Substitutions in a minibinder against a Knr4/Smi1-like protein

The target was a Knr4/Smi1-like domain-containing protein from Bacteroidota.

Target sequence: MEIKHLKELQENPKMYGYPGIINKPLTESEISRLEQLYNDGKQFPLALKELLFLAGDLCYVLEYGTHDSQRELQDYVRQILMEENKEITDPYLVIDIYGGSQFLFVYLNQGDDPIVYIARYFDKTNWIKALSYTISEYISVSIERTKQGRNPF

Starting binder sequence: GTRRLEMFFNILIAVGPSPSMIRLIFAIFRKFVREGLEYNDLVKLLMDEAKFSESGSNKIALQLQKAKASDDSKQEVFDAIDRLVGRL

Co-folded model of the target and the binder:
């Protein structure tokens, strides 16, 4: 797969200062399975496919919880939303969870390098907000913060 | 700081492994810190002793490694572990 959006992630597969921590990919077959499950068989945005291909099993600048697979992560978040009587009605995929109270996600129908959103699922109102980053921008900023020794999380 | 370790503890509580499993994860983390083990040793301990898959072990190990990356002393980390585990 030729990388267009996430070249910095491709060029930095190991966490700066911790070379034993290496991003771990999904296969194209595994990505296709996720497209079947969460996007009705339509392709994911190109930047999201690149993220999963380069770092979909482990990404040092993201948190996928403690789940064995992307499917478990995605279903876990959907279960939380159900329990909180909340719904994201457009097709979406979670890219990051942290703090036990929020997650980052993208909509699957908003172009090749979509805007990242944050969901604070315990908030009663205005619980979803757009961040000022696309996937590629968010990943690159996070990698650069790691190189500077800053806690990107 | 131990803020990162508390965030990970909160994720474990939310995800729902048993209190016994959370204690085991933190016992493995204590060994990791005490003995100055490498990341891949931590992954192996999680697989061998806690029976996580390789994929799940890497996800847990990443969060524990990030929690260890502070300049805190070993004793400050151990005190934080005791405080968090004591909430179980």
């Amino acid at each position: 797969m030729e990388i267009k959006h996430l070249k910095e992630l491709q060029e930095n597969p190991k966490m700066y200062g911790y070379p034993g921590i290496i991003n771990k990919p999904l296969t194209e077959s595994e990505i296709s399975r996720l497209e079947q499950l969460y996007n009705d068989g339509k392709q994911f945005p190109l930047a999201l496919k690149e993220l999963l291909f380069l770092a979909g099993d482990l990404c040092y600048v993201l948190e996928y919880g403690t789940h064995d697979s992307q499917r478990e992560l995605q279903d876990y978040v959907r279960q939380i939303l159900m329990e909180e009587n909340k719904e994201i009605t457009d097709p979406y995929l979670v890219i990051d969870i942290y703090g036990g109270s929020q997650f980052l996600f993208v909509y699957l129908n908003q172009g090749d390098d979509p805007i990242v959103y944050i969901a604070r699922y315990f908030d009663k109102t205005n619980w979803i907000k757009a961040l000022s980053y696309t996937i590629s921008e968010y990943i690159s900023v996070s990698i650069e913060r790691t190189k500077q020794g800053r806690n990107p999380f | 700081g131990t803020r990162r370790l508390e965030m990970f503890f909160n994720i474990l509580i939310a995800v729902g492994p048993s209190p016994s499993m959370i204690r085991l994860i933190f016992a493995i983390f204590r060994k990791f810190v005490r003995e100055g083990l490498e990341y891949n040793d931590l992954v192996k301990l999680l697989m061998d002793e806690a029976k996580f898959s390789e994929s799940g072990s890497n996800k847990i190990a990443l969060q524990l490694q990030k929690a260890k990356a502070s300049d805190d002393s070993k004793q400050e980390v151990f005190d934080a572990i005791d405080r968090l585990v004591g909430r179980l």

All structures and outcomes described here were predicted computationally, and none was measured.

Trial 1. With R4I and K59E, the complex was predicted to be far looser than with the starting design, the first baseline. Binder Arg4, in helix 1, had rested against target Phe153. Binder Lys59, in helix 4, had formed a salt bridge with target Asp57 and hydrogen bonds to the backbone of Asp57 and His67. The variant could not be placed reliably. Glutamate probably repelled Asp57, although neither substitution was tested alone.

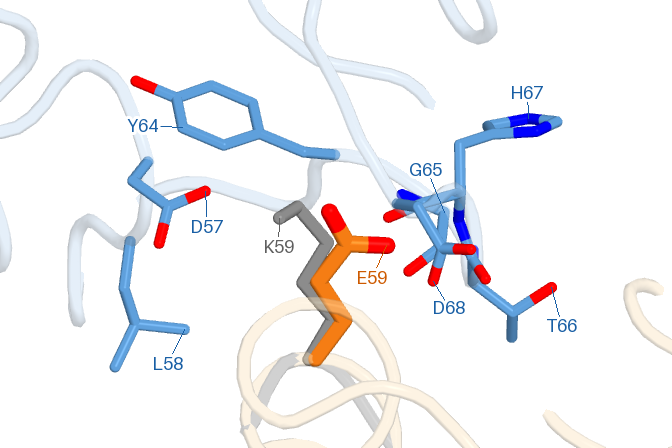
K59E laid onto the baseline pose near target Asp57, Tyr64 and His67, with the old side chain gray, the new one orange and target residues blue. In every panel, a dashed line is a polar contact in that particular model; a bond that most other predictions lack is treated as absent in the text.

Trial 2. Against the baseline, R4P and I60R were predicted to give a much poorer binder. The original side chains had touched target Phe153 and Thr66, respectively, and no dependable arrangement emerged for their replacements. Proline may have disturbed the start of helix 1, or arginine may have been too long and polar for the site of binder Ile60 in helix 4.

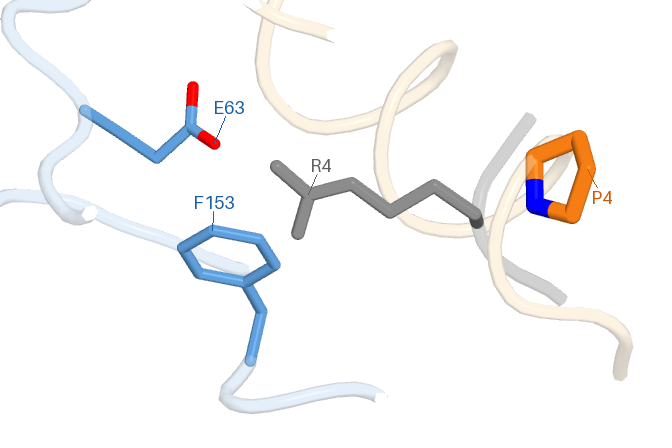
R4P laid onto the baseline pose beside target Glu63 and Phe153.

Trial 3. When R4Y, S53R and L62F were introduced, predicted binding declined sharply. Besides binder Arg4, these replaced the loop residue Ser53, which had hydrogen-bonded to target Asp68, and Leu62 of helix 4, which had nestled against target Ile21, Leu58 and Tyr60. Larger side chains may have crowded these sites, but the variant's position was too uncertain to show this.

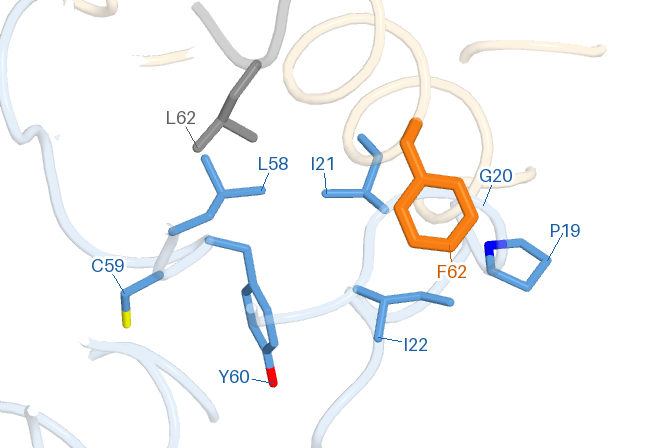
L62F laid onto the baseline pose among target Ile21, Leu58 and Tyr60.

Trial 4. The binder bearing I11N, S55Y and N58A was expected to form a far looser complex than the baseline. Its Ile11, in helix 1, had contacted target Tyr98. In helix 4, Ser55 had hydrogen-bonded to target Asp57 and the Asp68 backbone, while Asn58 lay against target Lys24 and Leu58. With several sites altered and no trustworthy binding geometry, the loss could not be assigned to any one substitution.

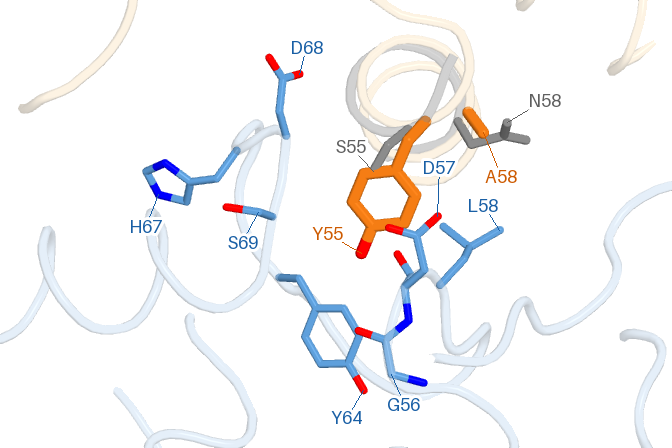
S55Y and N58A laid onto the baseline pose near target Asp57, Leu58 and Asp68.

Trial 5. F8T and L12D were predicted to leave the binder much poorer than the baseline. In helix 1, Phe8 had leaned on target Thr66, which binder Leu12 only grazed. The variant found no convincing placement. Since the original contacts were modest, losing hydrophobic bulk and adding a charge may have unsettled the binder's own helical packing.

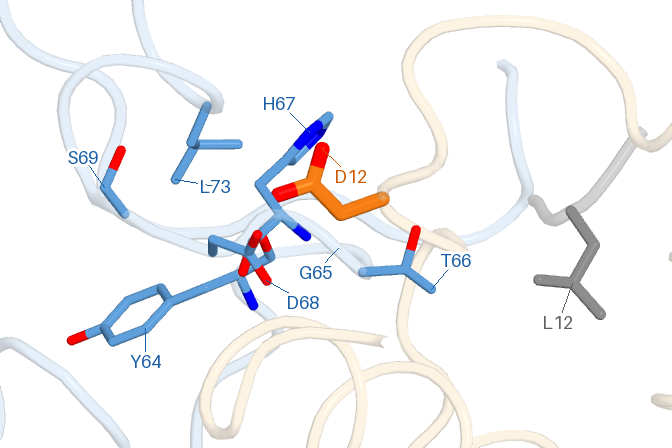
L12D laid onto the baseline pose near target Gly65, Thr66 and His67.

Trial 6. When K66R was introduced, modelled binding declined. Binder Lys66, in helix 4, had hydrogen-bonded to the backbone of target Tyr60 and touched Phe153. Arginine gave up those contacts and bonded to the backbone of target Leu62 instead. Because the charge was conserved, the result suggested that lysine's reach and shape mattered here.

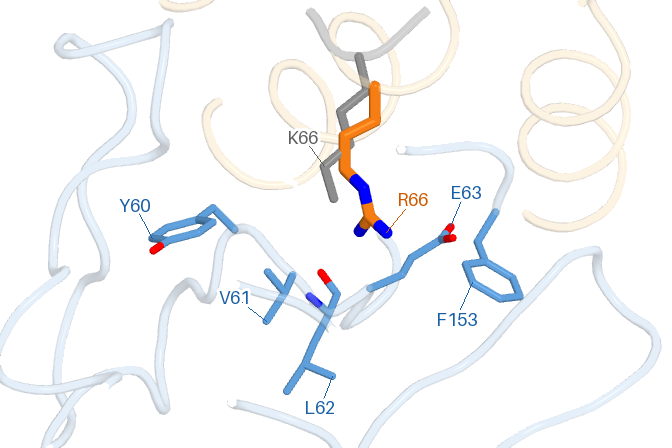
K66R beside target Tyr60, Leu62 and Phe153.

Trial 7. With P17Y and Y39F, the complex was predicted to be far tighter than with the baseline, and both were carried forward. Binder Pro17, in a loop, had made no lasting target contact, whereas tyrosine lay against target Thr66 and hydrogen-bonded to it. In helix 3, Phe39 preserved the contact with target Ile21, a nonpolar neighbor that may prefer a ring without a hydroxyl. Binder Phe8 and Val15 lost their respective contacts with target Thr66 and His67. Either substitution, or both, could have supplied the gain.

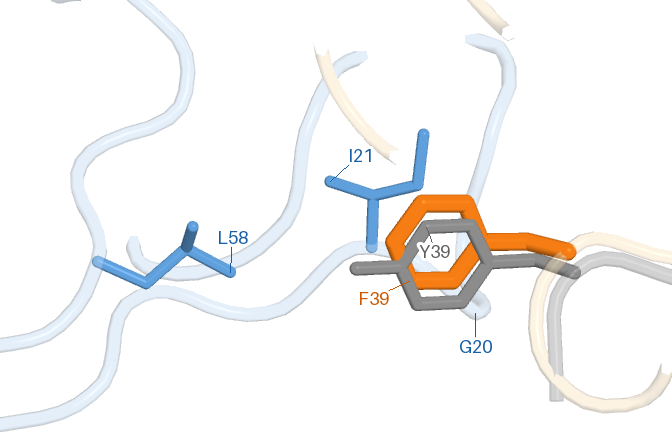
Y39F beside target Gly20, Ile21 and Leu58.

Trial 8. Against the new baseline, I11E, Y17M and A69N were predicted to give a better binder, and all were retained. Binder Ile11, by then touching target Gly99, gave way to a glutamate that hydrogen-bonded to the Gly100 backbone. In a binder loop, Asn69 rested on and hydrogen-bonded to target Tyr18, which alanine had scarcely reached. Binder Ala14 also gained a backbone hydrogen bond to target Tyr76 and contact with Gly100. These additions apparently outweighed any cost of binder Met17 letting go of target Thr66.

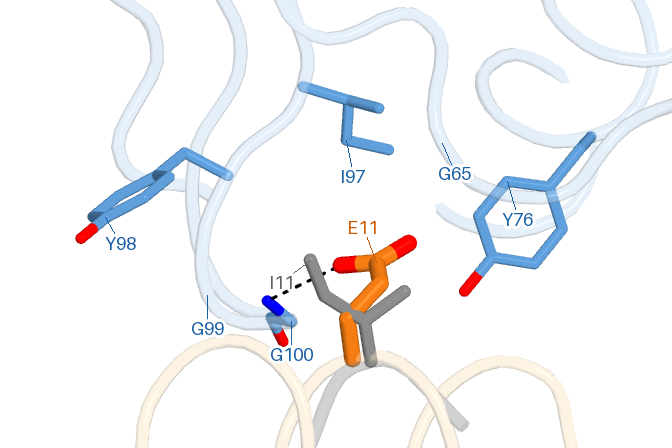
I11E near target Tyr76, Tyr98, Gly99 and Gly100.

Trial 9. When G56R was introduced, computed binding improved, and this variant became the baseline. Glycine, early in helix 4, had only brushed the target loop. Arginine lay along target Thr66 and Asp68, hydrogen-bonded to the Thr66 backbone and formed salt bridges with Asp68 and Glu72. A long cationic side chain seemed to suit this acidic patch, even though binder Ala14, Ser55 and Asn58 lost packing against target Gly100, Asp68 and Lys24, respectively.

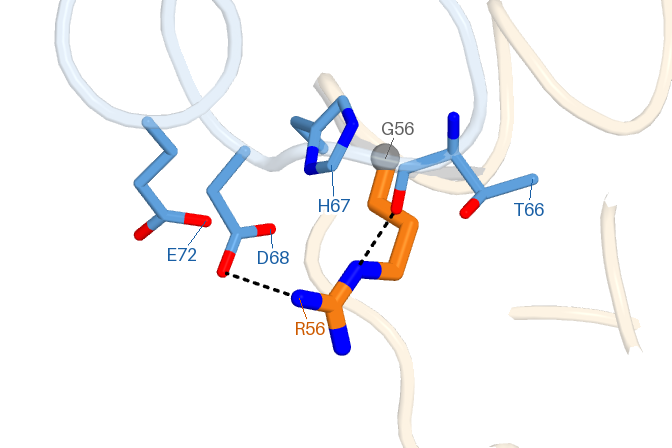
G56R beside target Thr66, His67, Asp68 and Glu72.

Trial 10. The binder bearing F39M, S55Y and N69V was expected to form a much looser complex than the baseline. Its Met39 still touched target Ile21. Its Tyr55 pressed against target Asp57, Asp68 and Ser69 without serine's hydrogen bonds, and its Val69 failed to engage target Tyr18. Binder Asn58 also parted from target Leu58. The missing hydrogen bonds offered a plausible explanation, though the individual effects remained unresolved.

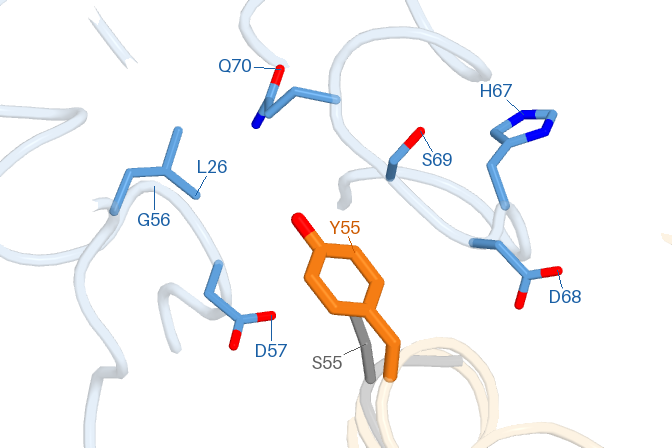
S55Y near target Asp57, Asp68 and Ser69.

Trial 11. Q65F was predicted to leave binding essentially unchanged from the baseline and was not kept. Binder Gln65, in helix 4, already lay against target Tyr18 and Ile21. Phenylalanine maintained those contacts and also reached target Met15. The site appeared to accept either an amide or a ring, with no clear reward for the extra contact.

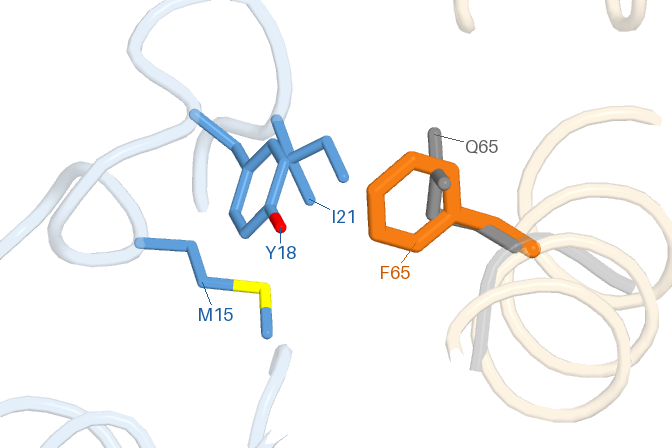
Q65F beside target Met15, Tyr18 and Ile21.

Trial 12. When I60K was introduced, predicted binding fell steeply. Like isoleucine, lysine contacted target Thr66, and it added a hydrogen bond to that residue's backbone. However, binder Gln63 lost its bond to the backbone of target Gly65. That disturbance, perhaps with the cost of partly burying a charge, may have exceeded the value of the new bond.

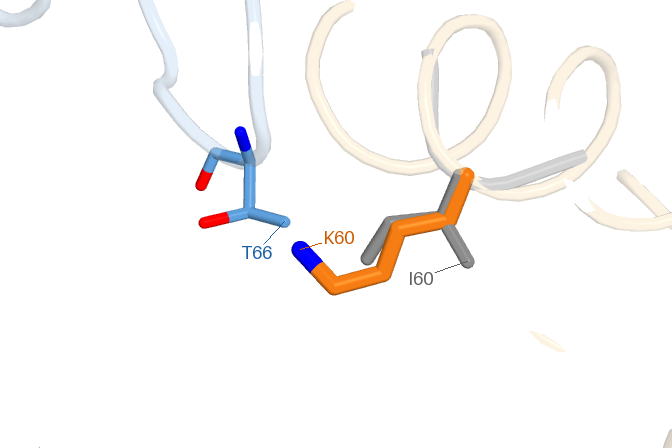
I60K beside target Thr66.

Trial 13. With I60V, the modelled complex was about as tight as with the baseline, so isoleucine stayed. Valine, also nonpolar and beta-branched, preserved the contact with target Thr66. Set beside the lysine result, this suggested that hydrophobic character mattered more at binder position 60 than exact size.

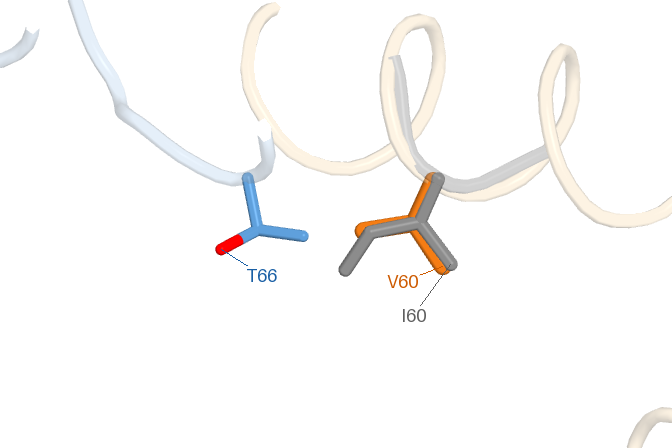
I60V beside target Thr66.

Trial 14. Against the baseline, M7S, S55Y and R56N were predicted to give a far poorer binder. Its Met7, in helix 1, had covered target Tyr98 and Gly99, while its Ser55 and Arg56 had engaged the target's acidic patch. No reliable complex emerged, but serine lacks methionine's nonpolar reach and asparagine cannot form salt bridges. S55Y had again accompanied a large loss, though never in isolation.

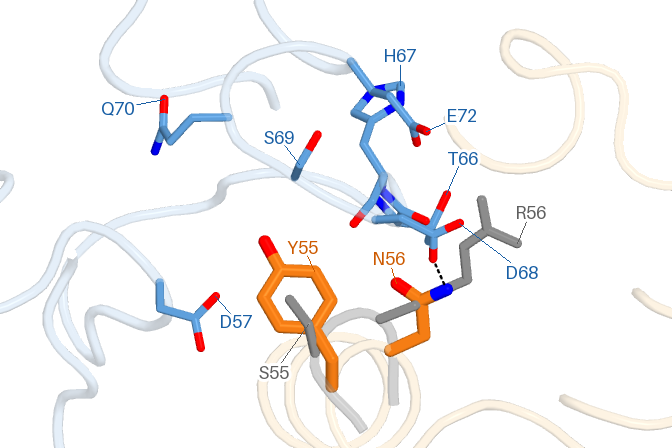
R56N and S55Y near target Asp57, Thr66, Asp68 and Glu72.

Trial 15. When G36N was introduced, computed binding held steady, and the baseline was retained. Neither glycine nor asparagine in this binder loop made persistent contact with the target. Binder Ala14 regained contact with target Gly100, without evident benefit.

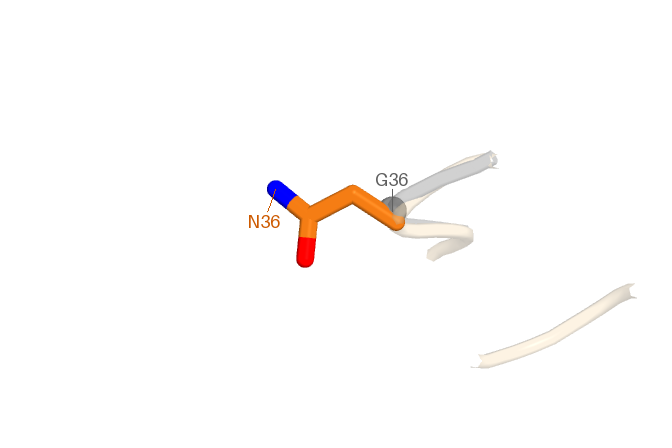
G36N, with no target residue close enough to be drawn.

The best design overall came from trial 9. It carried I11E, P17M, Y39F, G56R and A69N relative to the start and was predicted to bind far better, with a confidently modelled interface.

Final binder sequence: GTRRLEMFFNELIAVGMSPSMIRLIFAIFRKFVREGLEFNDLVKLLMDEAKFSESRSNKIALQLQKAKNSDDSKQEVFDAIDRLVGRL

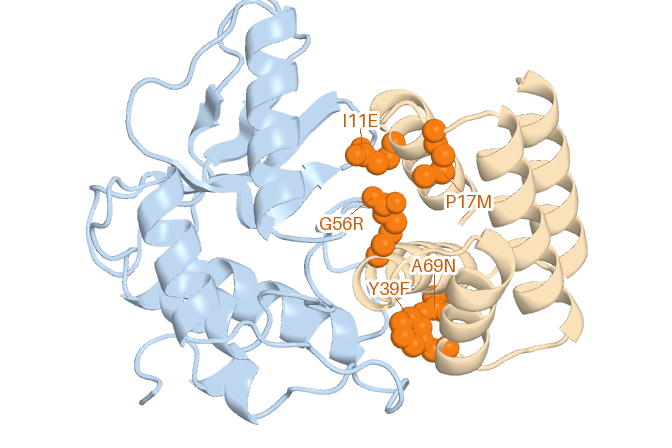
The final complex, with the target pale blue, the binder pale orange and side chains that differ from the start as orange spheres.

The predictions favored a binder whose helix 4 met the target's acidic loops with well-placed positive charges: Arg56 for target Asp68 and nearby Glu72, Lys59 for target Asp57, and Lys66 for target Glu63 and the Tyr60 backbone. Small hydrogen-bonding serines at binder positions 53 and 55 accompanied them, as did binder Gln63 at the target Gly65 backbone. Nonpolar side chains suited binder position 60 (isoleucine or valine) against target Thr66, position 62 against target Leu58 and Tyr60, and position 39 against target Ile21.

Around this center, the favored design set Arg4 against target Glu63 and Phe153, and Met7 against target Tyr98, while its Glu11 and Asn69 hydrogen-bonded to the target's Gly100 backbone and Tyr18. Binder positions 36 and 65 tolerated the substitutions tried. The predictions argued directly against lysine at binder position 60 and, less strongly, arginine at 66. Combined substitutions gave more tentative warnings against an acid at 59, bulk at 53, 55 or 62, and proline or the loss of Phe8 and Leu12 in helix 1.